Designing a minibinder for a streptococcal phosphoserine phosphatase

A phenylalanine on a glycine-rich loop is the only aromatic residue at our site on phosphoserine phosphatase from Streptococcus. Around it lie further loops and helix ends.

The target sequence: MIKGLLVMDVDSTLIMEEAIDLLAIEAGVGKQVAALTDAAMRGELDFEEALKKRVALLKGLPVTILTDILSSIHFTPGAYELIKECHKRQMKVGLVSGGFHETIDILAKQLQVDYVKANRLGVKGGFLTGEVEGEIVTKEVKKIKLKEWASENHLDLSQTIAMGDGANDLPMIKSAGVGIAFCAKPIVREEAAYQINEKNLLKVFDIIDANEN

The starting design, a 64-residue minibinder with three helices: MSELERRLRSFFERYFRAPSGEAREPYAEERYALFDEIEDDPEQFALWRRLGFAYYKKYAELHR

Structure prediction before any mutation:
């Protein structure tokens, strides 16, 4: 019987980096991607427009660029142990990400993560089309996946843990039984019930254990 | 060798030889234009695929 569910963000949470930044640099569009990100943060572009415009800048690149950046990605300390300890406790682990399945699925397999929801890139003949395929992962989608995965495991939200570093994780964080701001932006730290302010994912269990006692 | 093939070889050589990052920025607009030109023609796209993978592989070791 599954006793719990941890759902977490990938960029700056499970891994030390922002994968889209690594991809943009490798693609030679780092400055353009940064400008679009800045515009979205100032409210000049909505989130989905910003994502679509950033992905369009990848048009014509070999799909292997998405795996090439793996050598520049580093798991946050405790990532492997976090998953193993969750499984030992009969807990499932899910990842929700504004990044891309093409990179994240490989990371998830390495760690034996149970669920992944991320964006998907259009590919034609081994090359990126510049389009986002399927459902775009918004902050609302992250909250929905938390609820769906909990339901699939016959869990109440009170039995769930959600963790992330950014404002787009807040709806999910606030919905979970234990919502954790992980090395997070000030607004997230202020609004989450719990926080971890060091790059050590195993600190999640200090919070979980304290809530049981 | 066709004019298109000469253009693609020149582009891929410059693009993938660049040591990634900012060194590739001057070629991004050219990438978009060339891909848009050829993507809807099956024979031209097949050429893009063959040359793109060949030049990518050629310079992958140089930049590790």
């Amino acid at each position: 019987m599954i006793k719990g569910l941890l759902v977490m963000d990938v960029d700056s949470t499970l891994i030390m980096e922002e994968a889209i930044d690594l991809l943009a640099i490798e693609a030679g569009v780092g400055k353009q991607v940064a400008a679009l990100t800045d515009a979205a943060m100032r409210g000049e572009l909505d989130f989905e427009e910003a994502l679509k415009k950033r992905v369009a800048l990848l048009k014509g690149l070999p799909v292997t660029i998405l795996t090439d950046i793996l050598s520049s990605i580093h798991f946050t300390p405790g990532a492997y142990e976090l998953i193993k300890e969750c499984h030992k406790r009969q807990m499932k682990v899910g990842l929700v990400s504004g990044g891309f399945h093409e990179t994240i699925d490989i990371l998830a397999k390495q760690l034996q993560v149970d669920y992944v929801k991320a964006n998907r890139l259009g590919v034609k003949g081994g090359f990126l089309t510049g389009e986002v395929e399927g459902e775009i992962v918004t902050k609302e989608v992250k909250k929905i996946k938390l609820k769906e995965w909990a339901s699939e495991n016959h869990l109440d939200l009170s039995q769930t843990i959600a963790m992330g570093d950014g404002a787009n994780d807040l709806p999910m964080i606030k919905s979970a039984g234990v919502g954790i701001a992980f090395c997070a932006k000030p607004i997230v730290r202020e609004e989450a019930a719990y926080q971890i302010n060091e790059k050590n994912l195993l600190k999640v269990f200090d919070i979980i254990d304290a809530n049981e006692n | 060798m066709s004019e298109l093939e000469r253009r693609l070889r020149s582009f891929f050589e410059r693009y993938f030889r660049a040591p990634s990052g900012e060194a590739r920025e001057p070629y991004a607009e050219e990438r978009y234009a060339l891909f848009d030109e050829i993507e809807d023609d099956p024979e031209q796209f097949a050429l893009w695929r063959r040359l793109g993978f060949a030049y990518y592989k050629k310079y992958a070791e140089l930049h590790r």

Every structure and outcome here is a computed prediction, with no measured affinity behind it. The starting design, which the model cannot place reliably on the target, is the current lead as we begin.

The first variant has tyrosine in place of Arg49 and methionine in place of Phe53, both in helix 3 and without assignable contacts. It ranks lower. Its placement is also uncertain, so contacts offer no explanation.

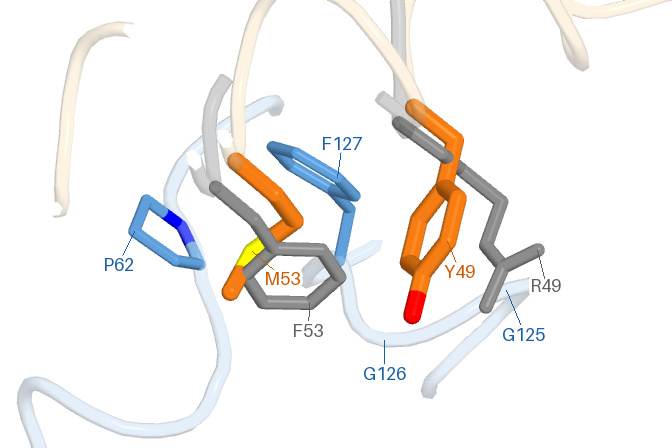
Tyrosine in place of Arg49 and methionine in place of Phe53, with old side chains gray, new ones orange, and target Pro62, Gly125, Gly126 and Phe127 blue. Here and below, any dashes link polar atoms that lie close in one sampled model; the text follows the consensus of the predictions, so the two can differ.

In helix 2, the next variant puts methionine in place of Arg31 and aspartate in place of Phe35, again with no known partners. The predicted effect is negative, and no dependable complex emerges to show why.

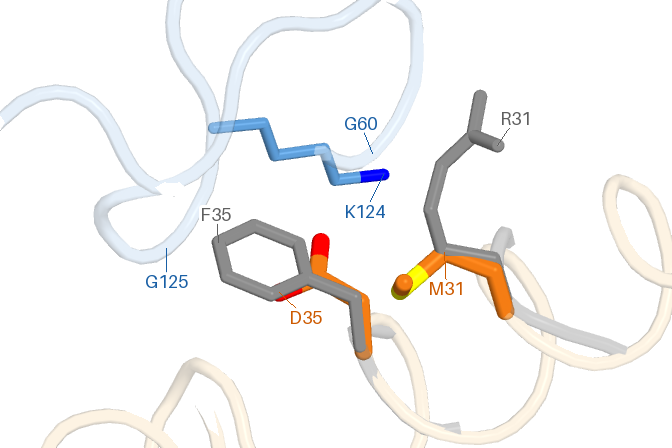
Methionine in place of Arg31 and aspartate in place of Phe35 near target Gly60, Lys124 and Gly125, with the old binder overlaid on the new pose.

Now take proline in place of Ser20, in a loop, and glutamate in place of Arg49, neither with defined contacts. This variant ranks far higher and becomes the current lead, carrying both edits forward. The binder now has a clear placement, with Pro20 against target Glu26 and Glu49 against target Gly125 and Phe127. Proline may stiffen the loop, while glutamate's methylene groups can rest on an aromatic ring, but the credit cannot be divided.

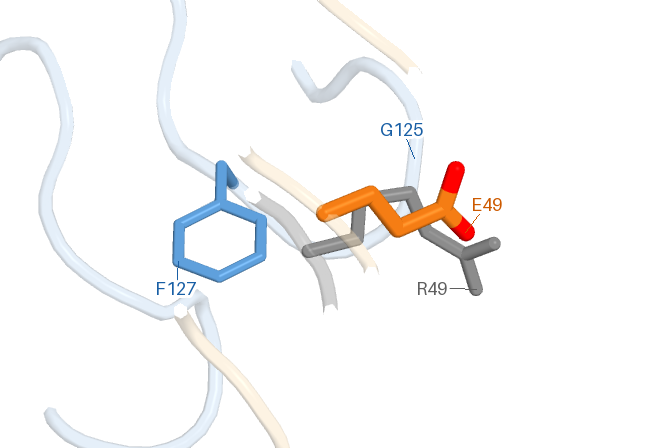
Glutamate in place of Arg49, beside target Gly125 and Phe127.

Next come tyrosine in place of Arg31 and tyrosine in place of Gly52. Arg31 hydrogen-bonds to the target backbone at Ala27, Leu57 and Lys59 and lies against its Gly60 and Leu61; Gly52, in helix 3, grazes target Phe127. The pair is predicted to weaken binding greatly, and the placement becomes unreliable. Tyrosine cannot donate several hydrogen bonds as arginine does, and a ring at position 52 may crowd the target.

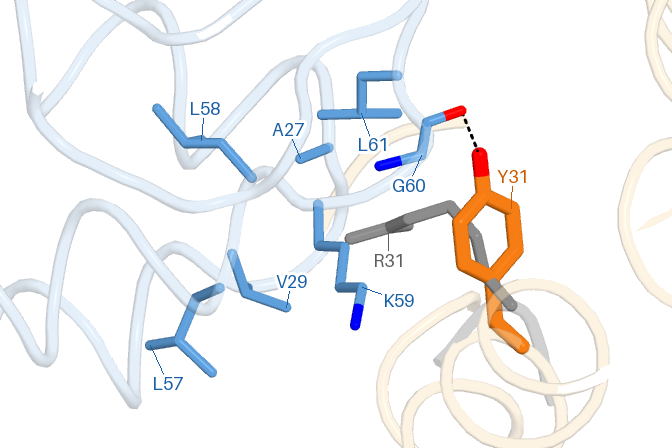
Tyrosine in place of Arg31, among target Ala27, Leu57, Lys59, Gly60 and Leu61.

Another variant has leucine in place of that backbone-binding Arg31 and glutamine in place of Phe45, a helix 3 residue resting on target Lys124 and Gly125. It is less likely to bind, by the model. The binder sits differently, with Leu31 on target Phe127 and Gln45 lacking a stable partner, plausibly because the arginine's hydrogen bonds helped set its orientation.

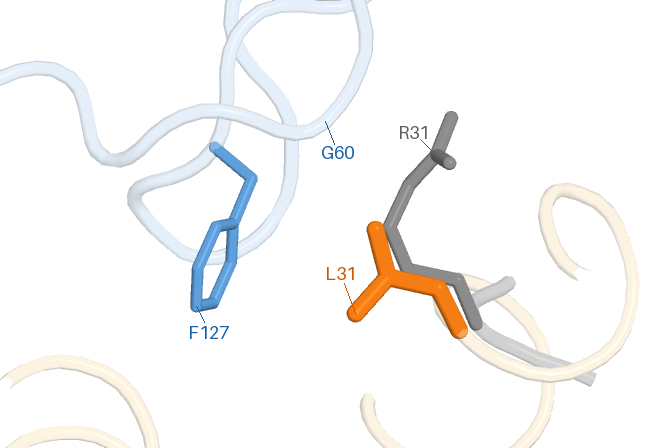
Leucine in place of Arg31 near target Gly60 and Phe127, with the old binder overlaid on the new pose.

Consider isoleucine in place of both Glu49, which lies on target Gly125 and Phe127, and Gly52, which skims the same ring. The variant ranks far lower and has no trustworthy placement. Added hydrophobicity is apparently not enough here, perhaps because there is little room.

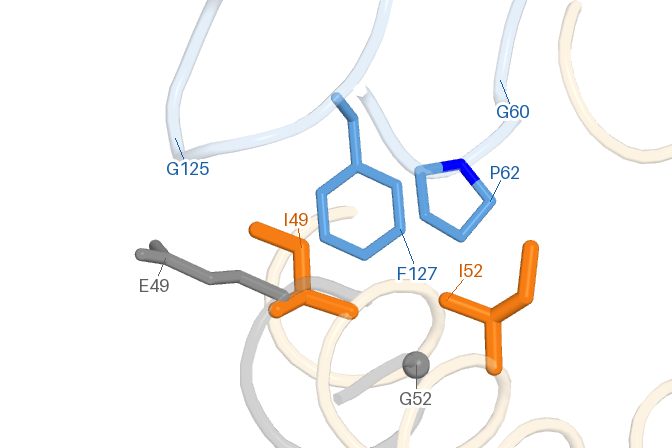
Isoleucine in place of Glu49 and Gly52, with target Gly60, Pro62, Gly125 and Phe127.

The next edits are histidine in place of Arg24 and histidine in place of Tyr56. Arg24, in helix 2, brushes target Glu26, Ala27 and Gly28; Tyr56, in helix 3, covers target Pro62 and Thr64 and hydrogen-bonds to its Thr64 and Asp68. Predicted binding is essentially unchanged, and the current lead stays. His24 brushes target Glu26 and Ala27, and His56 keeps only target Pro62. Binder Tyr15, Gly21 and Arg31 also lose hydrogen bonding to target Ile25 or Ala27. The contacts do not explain why these losses cost so little.

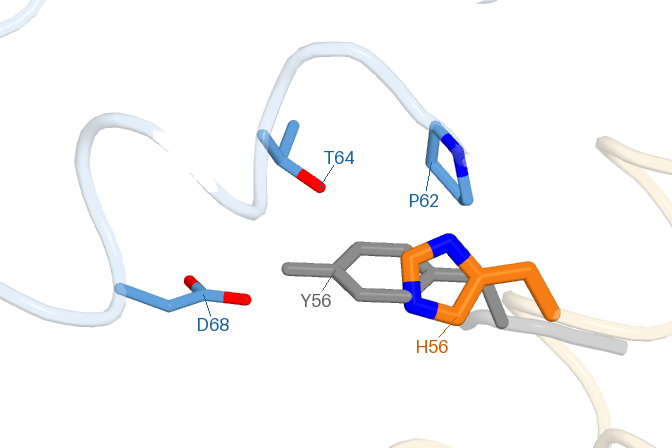
Histidine in place of Tyr56, beside target Pro62, Thr64 and Asp68.

Glutamate in place of Phe35, which covers target Lys59 and Gly60, comes with tryptophan in place of Tyr56, the partner of target Pro62, Thr64 and Asp68. The predicted effect is strongly negative, leaving no reliable complex. A carboxylate may be a poor substitute for a ring lying on backbone, or tryptophan may be too large.

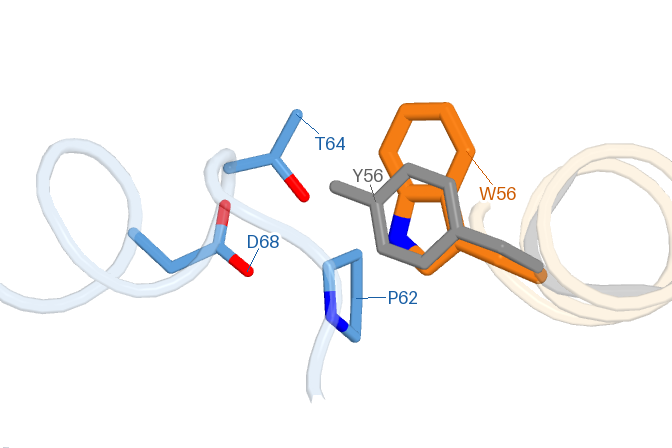
Tryptophan in place of Tyr56 near target Pro62, Thr64 and Asp68, with the variant overlaid on the earlier design's pose.

Histidine in place of Arg24 returns, now with histidine in place of Glu25. Both old residues lightly touch target Gly28, and Glu25 also reaches target Lys31. This variant ranks far lower. His24 grazes target Gly28 and His25 rests on it, while hydrogen bonds from binder Gly21 to target Ile25 and binder Arg31 to target Ala27 disappear. Since His24 and those losses also occur in the neutral variant, suspicion falls on position 25, whose negative charge may suit the nearby lysine.

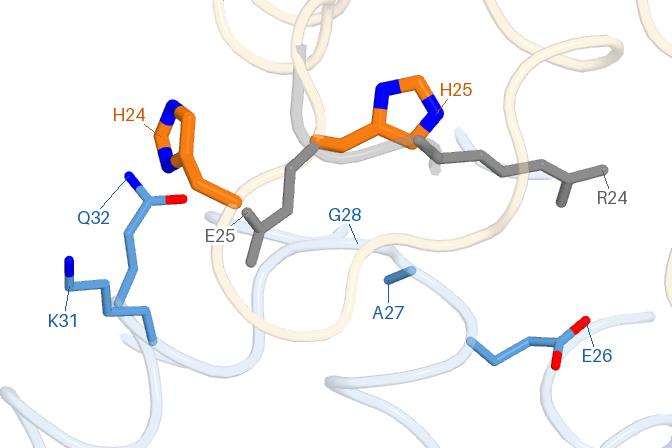
Histidine in place of Arg24 and Glu25, with target Glu26, Ala27, Gly28 and Lys31.

Glutamine in place of Glu25 is then paired with isoleucine in place of Gly52, altering light contacts with target Gly28, Lys31 and Phe127. By the model, binding is far less likely, and the placement is uncertain. Either lost charge or added bulk could be responsible.

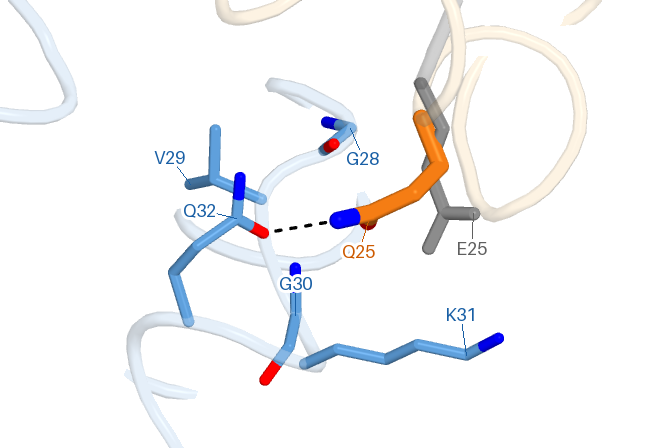
Glutamine in place of Glu25, near target Gly28, Val29 and Lys31.

Helix 3 next receives glutamate in place of Phe45, which meets target Lys124 and Gly125, and isoleucine in place of Trp48, which spans target Gly60 and Phe127. These edits are predicted to weaken binding. Glu45 keeps only target Lys124, and Ile48 only target Phe127. Binder Phe12 and Phe35 reach that ring as Glu49 leaves it; binder Asp40 gains a salt bridge to target Lys124, and Tyr56 loses its hydrogen bond to target Thr64. The new contacts seemingly cannot replace broad aromatic packing.

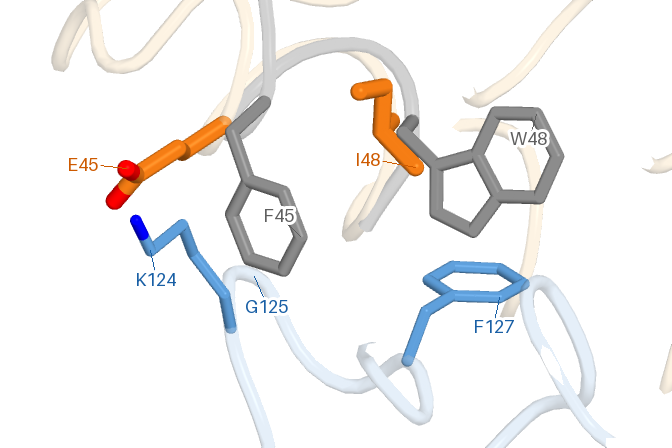
Glutamate in place of Phe45 and isoleucine in place of Trp48 near target Lys124, Gly125 and Phe127, with the old binder overlaid on the new pose.

Now consider tryptophan in place of Tyr15 and phenylalanine in place of Gly52. Tyr15, in helix 1, hydrogen-bonds to the backbone of target Ala27 and leans on its Leu61; Gly52 just reaches target Phe127. The variant ranks far lower. Trp15 retains the packing without the hydrogen bond, and Phe52 meets target Pro62 and Phe127. Binder Phe35, Asp40 and Phe45 gain contacts, while Phe16, Pro20 and Glu49 lose some, suggesting that the larger rings push the interface out of register.

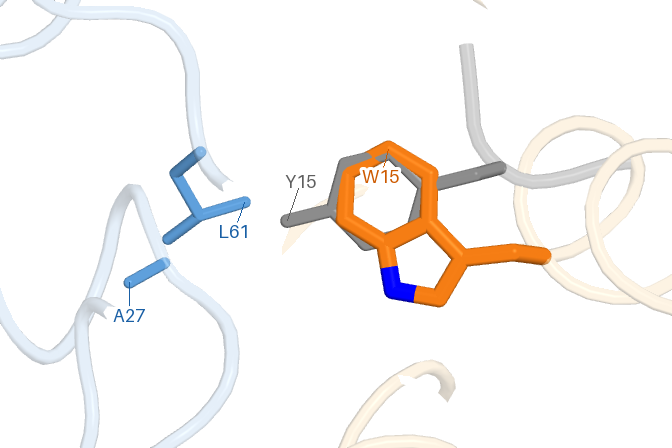
Tryptophan in place of Tyr15, beside target Ala27 and Leu61.

Histidine in place of Phe16, a helix 1 residue on target Pro62, accompanies leucine in place of Phe45, on target Lys124 and Gly125. Predicted binding weakens sharply, and the model cannot settle on a placement. Flat, nonpolar rings may fit these loop surfaces better than either replacement.

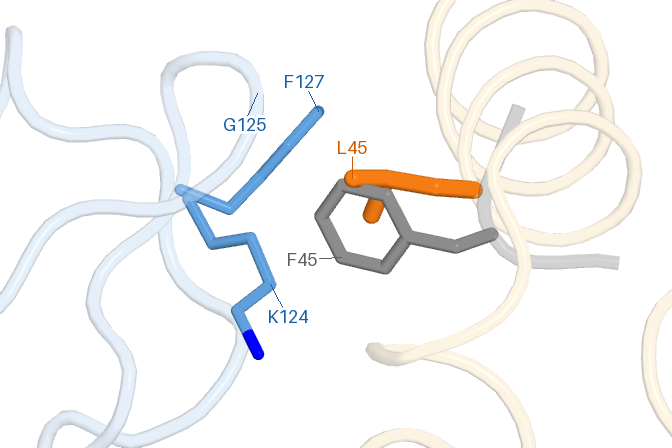
Leucine in place of Phe45, with target Lys124, Gly125 and Phe127.

Another pairing is aspartate in place of Glu25, at the edge of target Gly28 and Lys31, and methionine in place of Gly52, beside target Phe127. The predicted effect is large and negative, with no dependable complex. Charge is preserved, so bulk at position 52 is a likely cause, although aspartate's shorter reach may contribute.

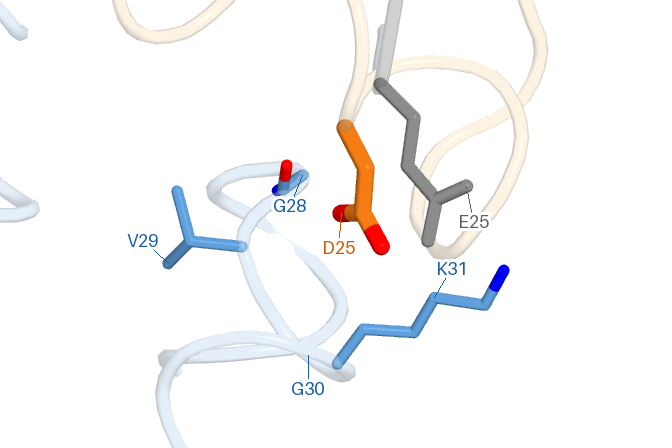
Aspartate in place of Glu25, near target Gly28, Val29 and Lys31.

Next is valine in place of Ala28, which skims target Gly28 and Val29 from helix 2, with asparagine in place of Asp40, a loop residue without a stable partner. The variant ranks far higher, and both edits enter the current lead. Val28 now sits snugly against those target residues, Asn40 remains free, and binder Phe45 loses target Gly125. Valine probably fills a small gap, though its effect is not isolated.

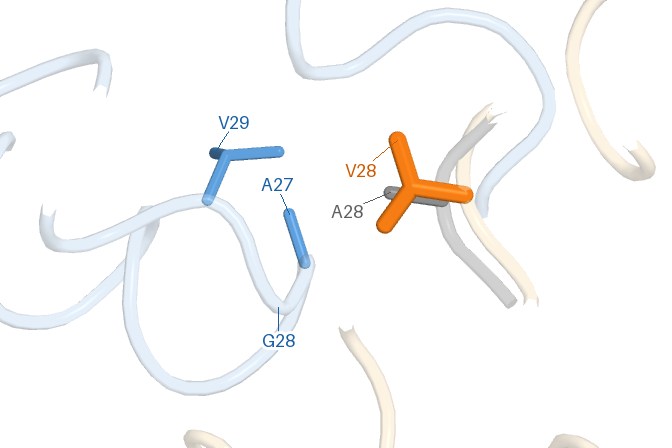
Valine in place of binder Ala28, with target Ala27, Gly28 and Val29.

Helix 2 then takes aspartate in place of Glu22, which grazes target Lys31, and valine in place of Ile38, which has no lasting target contact. The pair is predicted to strengthen binding and joins the current lead. Neither new residue holds the target, but packing is gained between binder Arg31 and target Gly60, and between binder Phe35 and target Thr129. The benefit may therefore be indirect.

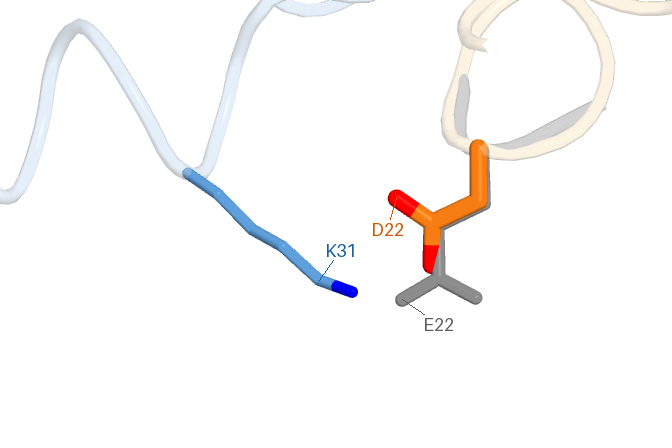
Aspartate in place of Glu22, with target Lys31.

Take methionine in place of both Phe16, on target Pro62, and Phe35, on target Lys59, Gly60 and Thr129. This variant is far less likely to bind, by the model, and loses its defined placement. Methionine is also hydrophobic, so ring shape and rigidity probably matter at one or both positions.

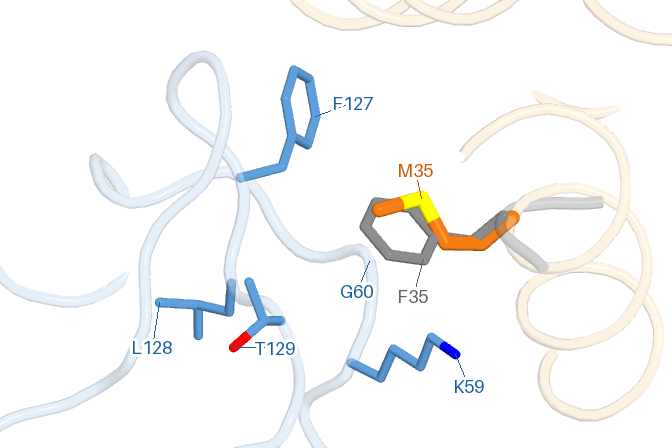
Methionine in place of Phe35, near target Lys59, Gly60, Phe127 and Thr129.

The best design overall ranks far higher than the start and carries Pro20, Asp22, Val28, Val38, Asn40 and Glu49. Its interface is predicted with confidence.

Its sequence: MSELERRLRSFFERYFRAPPGDAREPYVEERYALFDEVENDPEQFALWERLGFAYYKKYAELHR

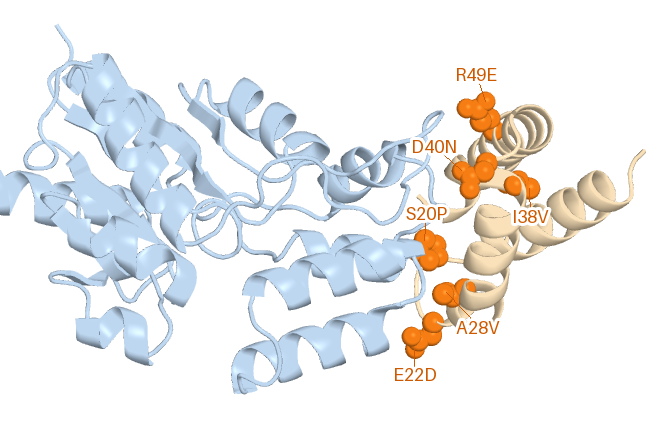
The whole final complex, with the target pale blue, the binder pale orange and side chains that differ from the start as orange spheres.

The predictions favor a binder that hydrogen-bonds to this target's exposed backbone. Binder Arg31 is central, reaching target Ala27, Leu57 and Lys59, and binder Tyr15, Gly21, Arg24 and Tyr32 add further bonds. Complementary charges surround them: binder Arg24, Glu25 and Asp36 pair with target Glu26, Lys31 and Lys59, respectively.

They also favor aromatic rings over the target's loops: binder Phe16 on target Pro62, Phe35 on target Lys59 and Gly60, Phe45 on target Lys124, and Trp48 and Phe53 around target Phe127. Proline at binder position 20, valine at 28 and glutamate at 49 accompany the largest predicted gains, while histidines at 24 and 56 are tolerated together.

The predictions argue against replacing binder Arg31, trading its interface rings for aliphatic or charged side chains, changing its Glu25 or enlarging its Gly52. Every variant with a side chain at 52 ranks far lower, although each carries a second edit, so that rule, like the others, is inferred from pairs.